# Designing a minibinder against ornithine monooxygenase

This site on ornithine monooxygenase poses a problem of mixed chemistry. Its strands and loops place acidic side chains, which are costly to take out of water, beside aromatic rings and a proline, which tend to favor burial. A binder has to accommodate both on one surface.

Target sequence: MIFEITIQVRVANYPEGLEWYRTLMNREPDFIPHEGFAEWELIPGCWLQVAEGEPAPGSGPIRLGVQHIERERQRLAQHLKTESFTIYTRDEVPVKWGTFTDPWGNRIGLFEYLNKDEERERIRTIASK

Starting binder, 90 residues: GFQKKLLRVISIVDQMARAEKEADKEELLREAREAVEELMEKLAEEGTAAAEALRKKMEGIGKNLAGYAQDKGKITRLPRYLIQLFEENQ

Here is the predicted structure of the unmutated complex.
Amino acid sequence: MIFEITIQVRVANYPEGLEWYRTLMNREPDFIPHEGFAEWELIPGCWLQVAEGEPAPGSGPIRLGVQHIERERQRLAQHLKTESFTIYTRDEVPVKWGTFTDPWGNRIGLFEYLNKDEERERIRTIASK
Amino acid sequence: GFQKKLLRVISIVDQMARAEKEADKEELLREAREAVEELMEKLAEEGTAAAEALRKKMEGIGKNLAGYAQDKGKITRLPRYLIQLFEENQ
């Protein structure tokens, strides 16, 4: 049984990358063992790591479920120098979603569930662990 | 090699993260600092760019050890990061 995941993004400039991800996460890292590495526990057992090094963006985005994707977009547009991203909706898809990149080419996706009762139940289940 | 010394650092830090009594934490902190210094000395002897990069990371960790010992969230996470460093330096 998989019970923990760590996902690393590499940034070529750590001070800039740290600030970019602080802004994305809207909070301080949970752990900085040394300069050049920081990590957040996104939800219990799931960690995002920001490490100084040569970027190697993969084929797909890291996707983050958020409660209010338009509010996140507005906040990010105010604090980051990147262009605002398009939020997509389709009748067949139960989420709103959007994708953008950090300055080093790492792809980030945000999504929000359209059914807020189901979203509340998912959050409740995570919190009960 | 230095891999064995890194494994010793991991073991001591893991014990420190689990310790409940302050006297035990203080003794383990002293042992962890010694282990980190021994590892850094071995890495300096290696002379490679990879060994020097690891030595610098360990120097940063060593400077922060006392603070980690006082922060349960950070000290419990540190062994996991050290294992990641071990894997990266095979």

The binder meets the site with its third and fourth helices. All structures and changes in binding described here are computed, not measured. Each variant carries one binder mutation and is compared with the parent sequence, meaning the best design up to that point.

## 1. R80→H

Binder R80, in helix 4, forms a salt bridge with target E4. Would the R80→H variant bind better or worse than the parent sequence?

Far worse, by prediction, so R80 stays. The variant cannot be placed reliably on the target. Histidine is shorter than arginine and mostly uncharged at neutral pH, so it probably cannot maintain the pairing with E4.

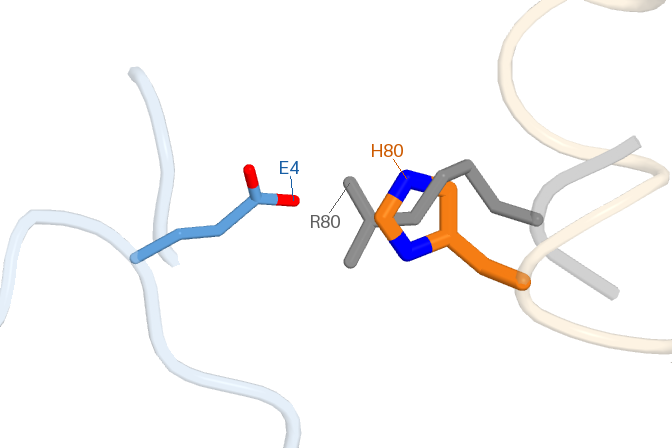
R80→H, with the binder's old side chain in gray, its new one in orange and target E4 in blue. Each close-up shows one of several predicted models, with close polar atoms joined by dashes; the text goes by what most predictions agree on, which may be fewer bonds.

## 2. R77→D

Binder R77, in helix 4, makes salt bridges with target E4 and E39 and lies against F31, E39 and W47. What is the binding outcome of R77→D?

A large predicted reduction, and the mutation is dropped. No trustworthy bound arrangement emerges. Aspartate likely fails to cover the aromatic rings, and its negative charge would repel the target's glutamates.

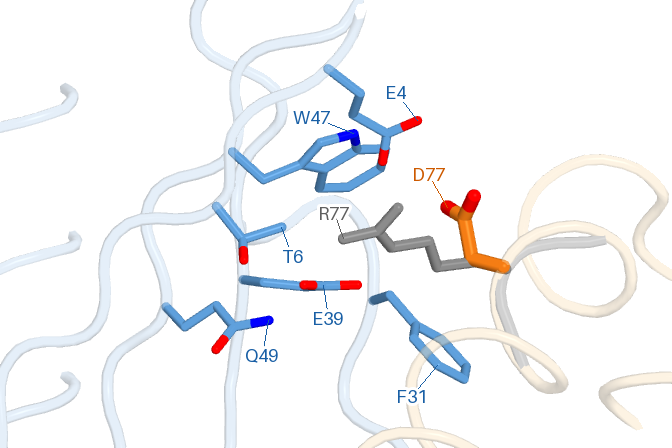
R77→D, overlaid on the parent's pose, with target E4, T6, F31, E39, W47 and Q49.

## 3. N64→D

Binder N64, in helix 3, only grazes target I32 and P33. Is the N64→D variant expected to keep, gain or lose binding?

It is expected to keep it, and the parent sequence stands. Aspartate makes no lasting contact with the target, which suggests that the asparagine's light touch contributes little in this design.

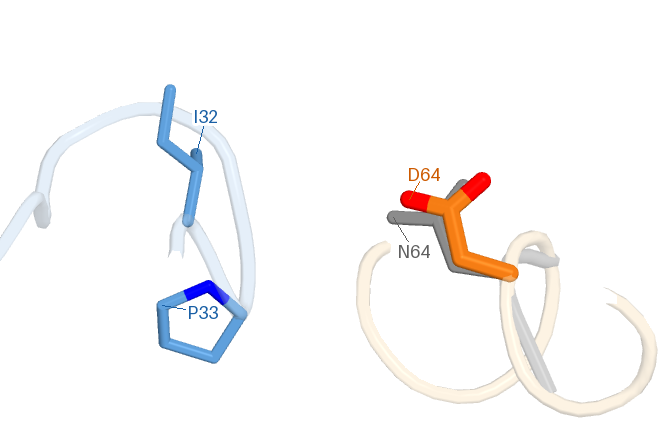
N64→D beside target I32 and P33.

## 4. G73→K

Binder G73, in helix 4, has no consistent contact with the target. If G73→K were the only difference from the parent sequence, would binding remain the same?

No, it is predicted to increase, and K73 is carried forward. The lysine rests against target D30 and W47 and forms salt bridges with D30 and E41, while binder R77 gains a hydrogen bond to target T6. The likely benefit is that a long, positive side chain reaches an acidic patch that glycine leaves unused.

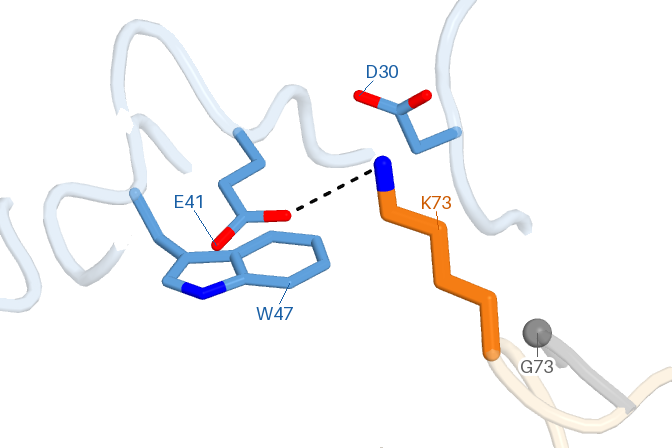
G73→K with target D30, E41 and W47.

## 5. R80→K

Binder R80 still pairs with target E4 from helix 4. Would the R80→K variant bind better or worse than the parent sequence?

Better, as modelled, so K80 joins K73. Lysine keeps the salt bridge with E4. Taken with the histidine variant, this suggests that the position needs a positive charge on a long side chain. The contacts do not explain why lysine outranks arginine.

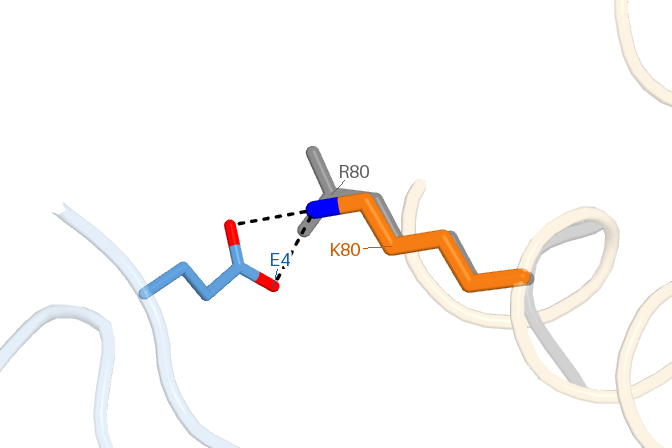
R80→K beside target E4.

## 6. Y81→F

Binder Y81, in helix 4, sits against target P33, H34 and F37 and hydrogen-bonds to H34. What does Y81→F do to binding?

It sharply reduces predicted binding, so Y81 stays. Phenylalanine touches the same residues but lacks the hydrogen bond. Binder I61 also loses contact with target P33, and binder Y68 loses its hydrogen bond to the backbone of target I32. The tyrosine hydroxyl may therefore help align the binder along this whole loop.

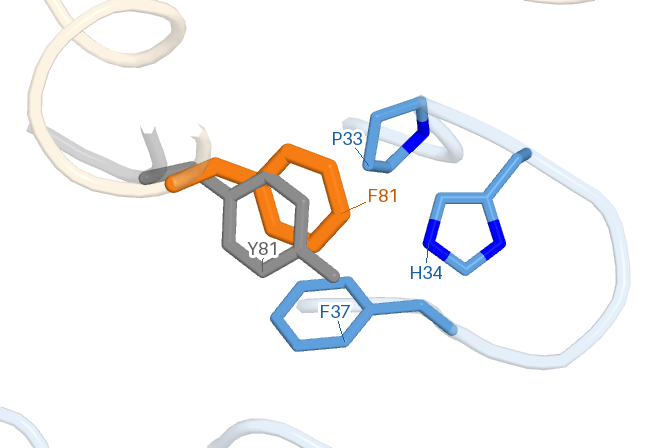
Y81→F with target P33, H34 and F37.

## 7. K73→N

Binder K73, in helix 4, lies against target D30, E41 and W47, forming salt bridges with the acidic pair. Should the K73→N variant keep, gain or lose binding?

It is predicted to lose binding, and K73 is retained. Asparagine has no stable target contact. Although binder Y68 gains contact with target P33, binder R77 loses its hydrogen bond to target T6. Like glycine, asparagine probably lacks the reach and charge that this patch rewards.

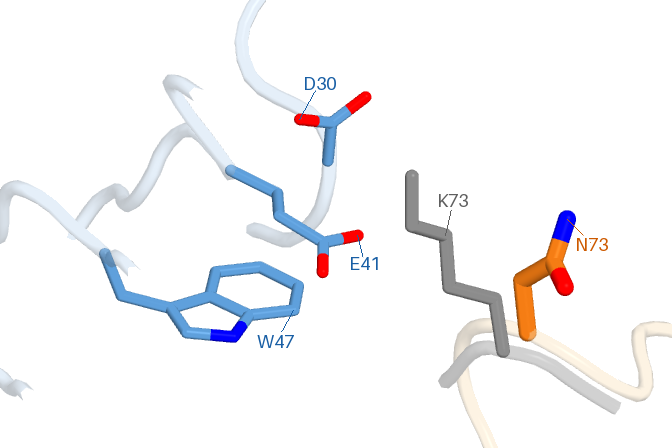
K73→N with target D30, E41 and W47.

## 8. Q84→S

Binder Q84, in helix 4, hydrogen-bonds to target Q49. With Q84→S as the only difference, would binding remain the same?

No, computed binding decreases, so Q84 stays. Serine makes no persistent contact, and binder R77 loses both its hydrogen bond to target T6 and its close fit against E39. Serine can form hydrogen bonds, but it is presumably too short to reach Q49.

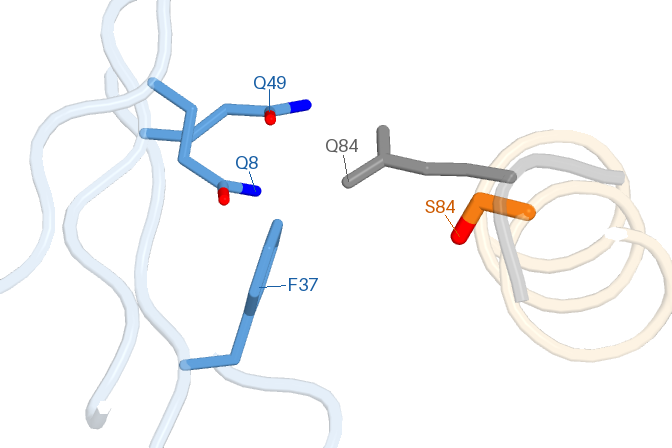
Q84→S with target Q8, F37 and Q49.

## 9. Y68→M

Binder Y68, in helix 3, leans on target F31 and hydrogen-bonds to the backbone of I32 and P33. Would the Y68→M variant bind better or worse than the parent sequence?

Better, by prediction, and M68 is carried forward. Methionine gives up those hydrogen bonds and settles against target F31 and P33. Binder N64 now hydrogen-bonds to the P33 backbone and binder Y81 reaches F31, though binder R77 no longer fits closely against target E39. A flexible, nonpolar side chain may let its neighbors close around the loop, with N64 taking over part of the tyrosine's polar role.

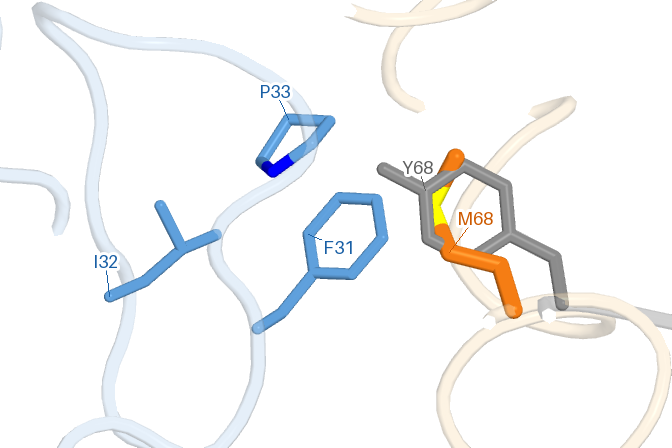
Y68→M with target F31, I32 and P33.

## 10. R77→F

From helix 4, binder R77 now forms salt bridges with target E4 and E39, hydrogen-bonds to T6 and contacts F31 and W47. What is the binding outcome of R77→F?

A large computed reduction, so R77 stays. The variant has no dependable placement on the target. Phenylalanine could in principle suit the aromatic neighbors, but it offers nothing to the polar ones. Together with the aspartate variant, this points to a need for both length and positive charge.

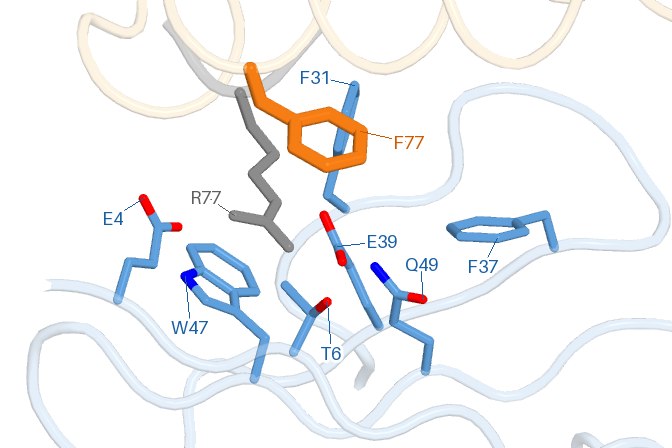
R77→F with target E4, T6, F31, F37, E39, W47 and Q49.

## 11. Q3→R

Binder Q3, in helix 1, makes no regular contact with the target. Is the Q3→R variant expected to keep, gain or lose binding?

It is expected to keep it, and the parent sequence is unchanged. Arginine does not engage the target either. Added positive charge seems to help only where an acidic partner is within reach.

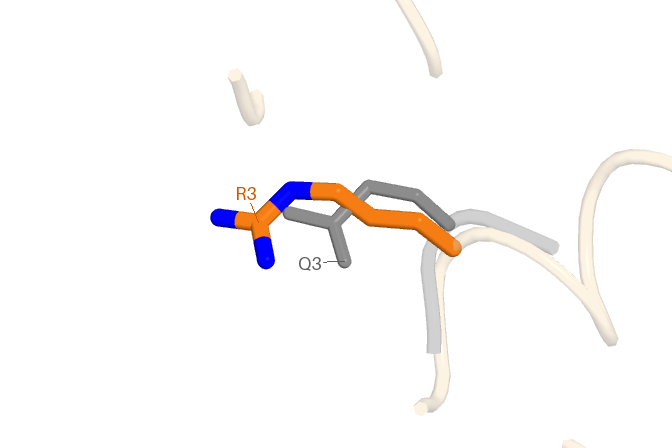
Q3→R, with no target residue near enough to be drawn.

## 12. L78→P

Binder L78, in helix 4, presses against target F31. If L78→P were the only change, would binding remain the same?

No, it is predicted to fall steeply, and L78 is kept. How the variant would sit on the target is uncertain. Proline lacks the backbone NH that a helix uses for hydrogen bonding, so it probably distorts the helix bearing much of the interface, besides removing leucine's nonpolar contact.

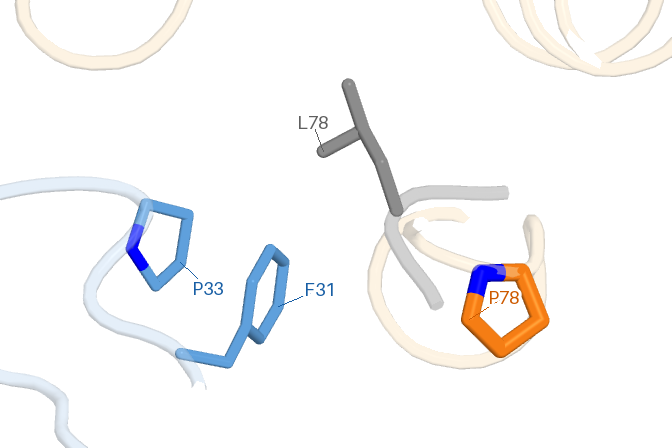
L78→P, overlaid on the parent's pose, with target F31 and P33.

## 13. L82→N

Binder L82, in helix 4, has no sustained contact with the target. Would the L82→N variant bind better or worse than the parent sequence?

Far worse, as modelled, so L82 stays. Asparagine also makes no sustained contact, but the interface changes elsewhere. Binder K73 loses its close fit against target E41, binder Y81 leaves target F31, and binder Q84 loses its hydrogen bond to target Q49. Leucine may support helix 4 through the binder's own core, a job poorly suited to a polar side chain.

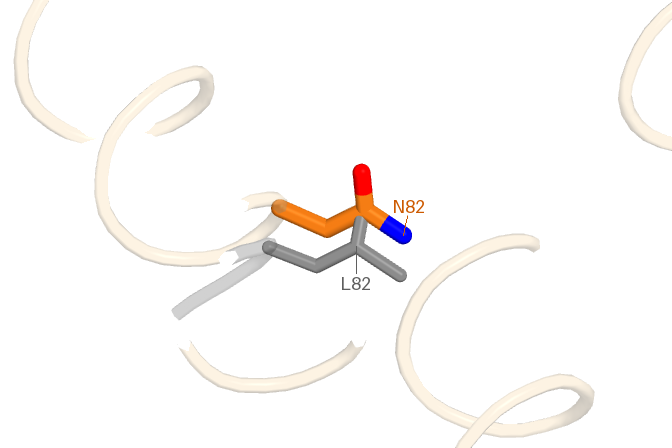
L82→N, with no target residue close enough to show.

## 14. E59→A

Binder E59, in helix 3, has no steady partner on the target. What does E59→A do to binding?

It causes no meaningful shift in predicted binding and is not adopted. Alanine has no partner either, and it is well suited to helices, so the exchange probably leaves the binding face intact.

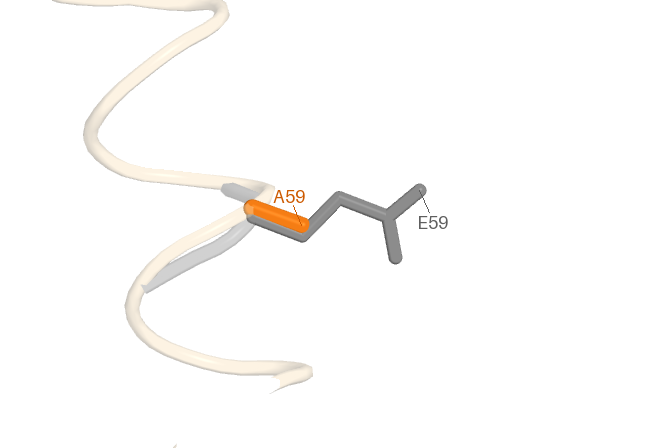
E59→A, with no target residue within drawing range.

## 15. I61→W

Binder I61, in helix 3, nestles against target P33 and H34. Should the I61→W variant keep, gain or lose binding?

It is predicted to lose a great deal, and I61 remains. No convincing complex is obtained. Tryptophan is hydrophobic too, but its much larger, rigid ring system probably does not fit between the helix and the target loop.

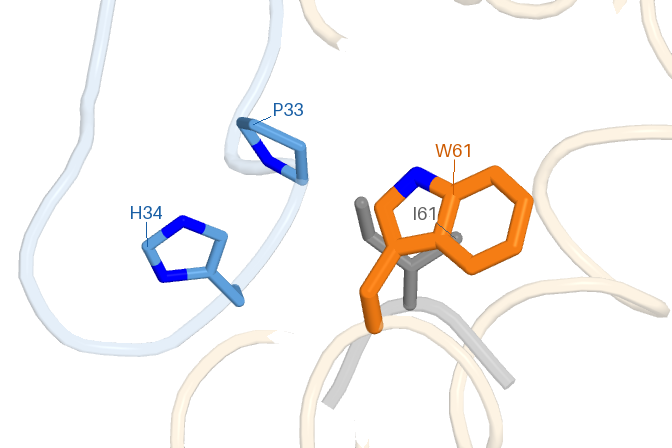
I61→W with target P33 and H34.

## 16. E88→I

Binder E88, in helix 4, just brushes target Q8. With E88→I as the sole difference, would binding remain the same?

No, computed binding drops greatly, so E88 stays. Isoleucine makes no lasting target contact, and binder Y81 loses contact with target F31. These small changes do not explain the size of the drop.

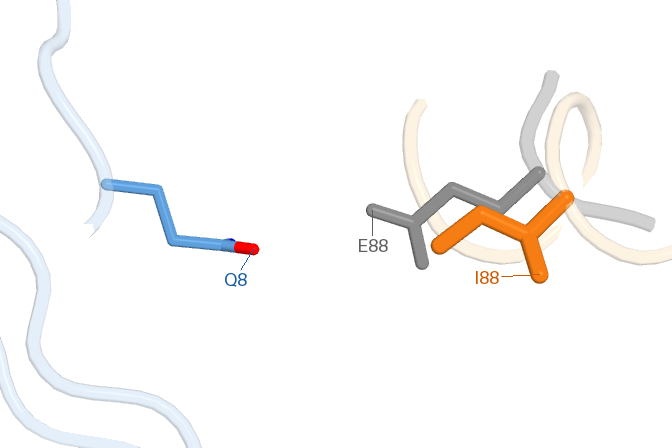
E88→I beside target Q8.

## 17. E31→Q

Binder E31, in helix 2, does not consistently touch the target. Would the E31→Q variant bind better or worse than the parent sequence?

Neither: predicted binding is about the same, and the parent sequence stands. Glutamine likewise stays out of contact, while binder R77 regains its close fit against target E39. The charge at binder position 31 appears to matter little.

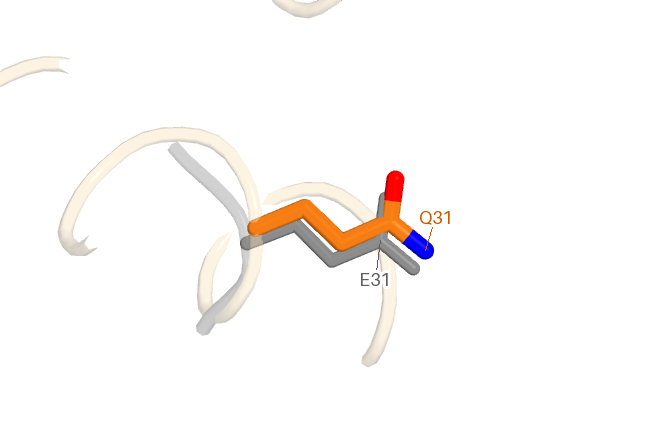
E31→Q, with no target residue near enough to appear.

## Which design ranks best overall?

The design combining G73→K, R80→K and Y68→M ranks best. It is predicted to bind far better than the starting design, and its interface is modelled with confidence.

Final sequence: GFQKKLLRVISIVDQMARAEKEADKEELLREAREAVEELMEKLAEEGTAAAEALRKKMEGIGKNLAGMAQDKKKITRLPKYLIQLFEENQ

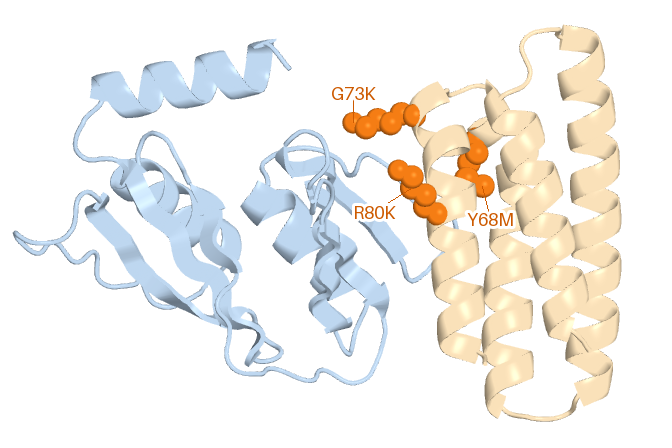
The final complex, with the target in pale blue, the binder in pale orange and the side chains that differ from the start as orange spheres.

## What does this target want from a binder?

The predictions favor long, positive side chains on helix 4, each facing an acidic partner. Binder K73 meets target D30 and E41, binder R77 meets target E4 and E39 while covering F31 and W47, and binder K80 meets target E4. At position 80, lysine is preferred to arginine.

Around the target loop from F31 to H34, they favor well-fitted nonpolar surface from binder I61, M68, L78 and Y81. Binder K57 and K74 also touch this loop, though no variant tests them. Hydrogen bonds complete the interface, particularly from the hydroxyl of binder Y81 to target H34 and from binder Q84 to target Q49. Binder N64 also bonds to the loop's backbone once M68 is present.

The predictions disfavor losing the positive charge at binder position 73, 77 or 80, removing the hydroxyl at 81, shortening 84, crowding 61 with tryptophan or putting proline at 78. They also favor keeping binder L82 and E88, so a residue with little or no target contact is not necessarily free to change.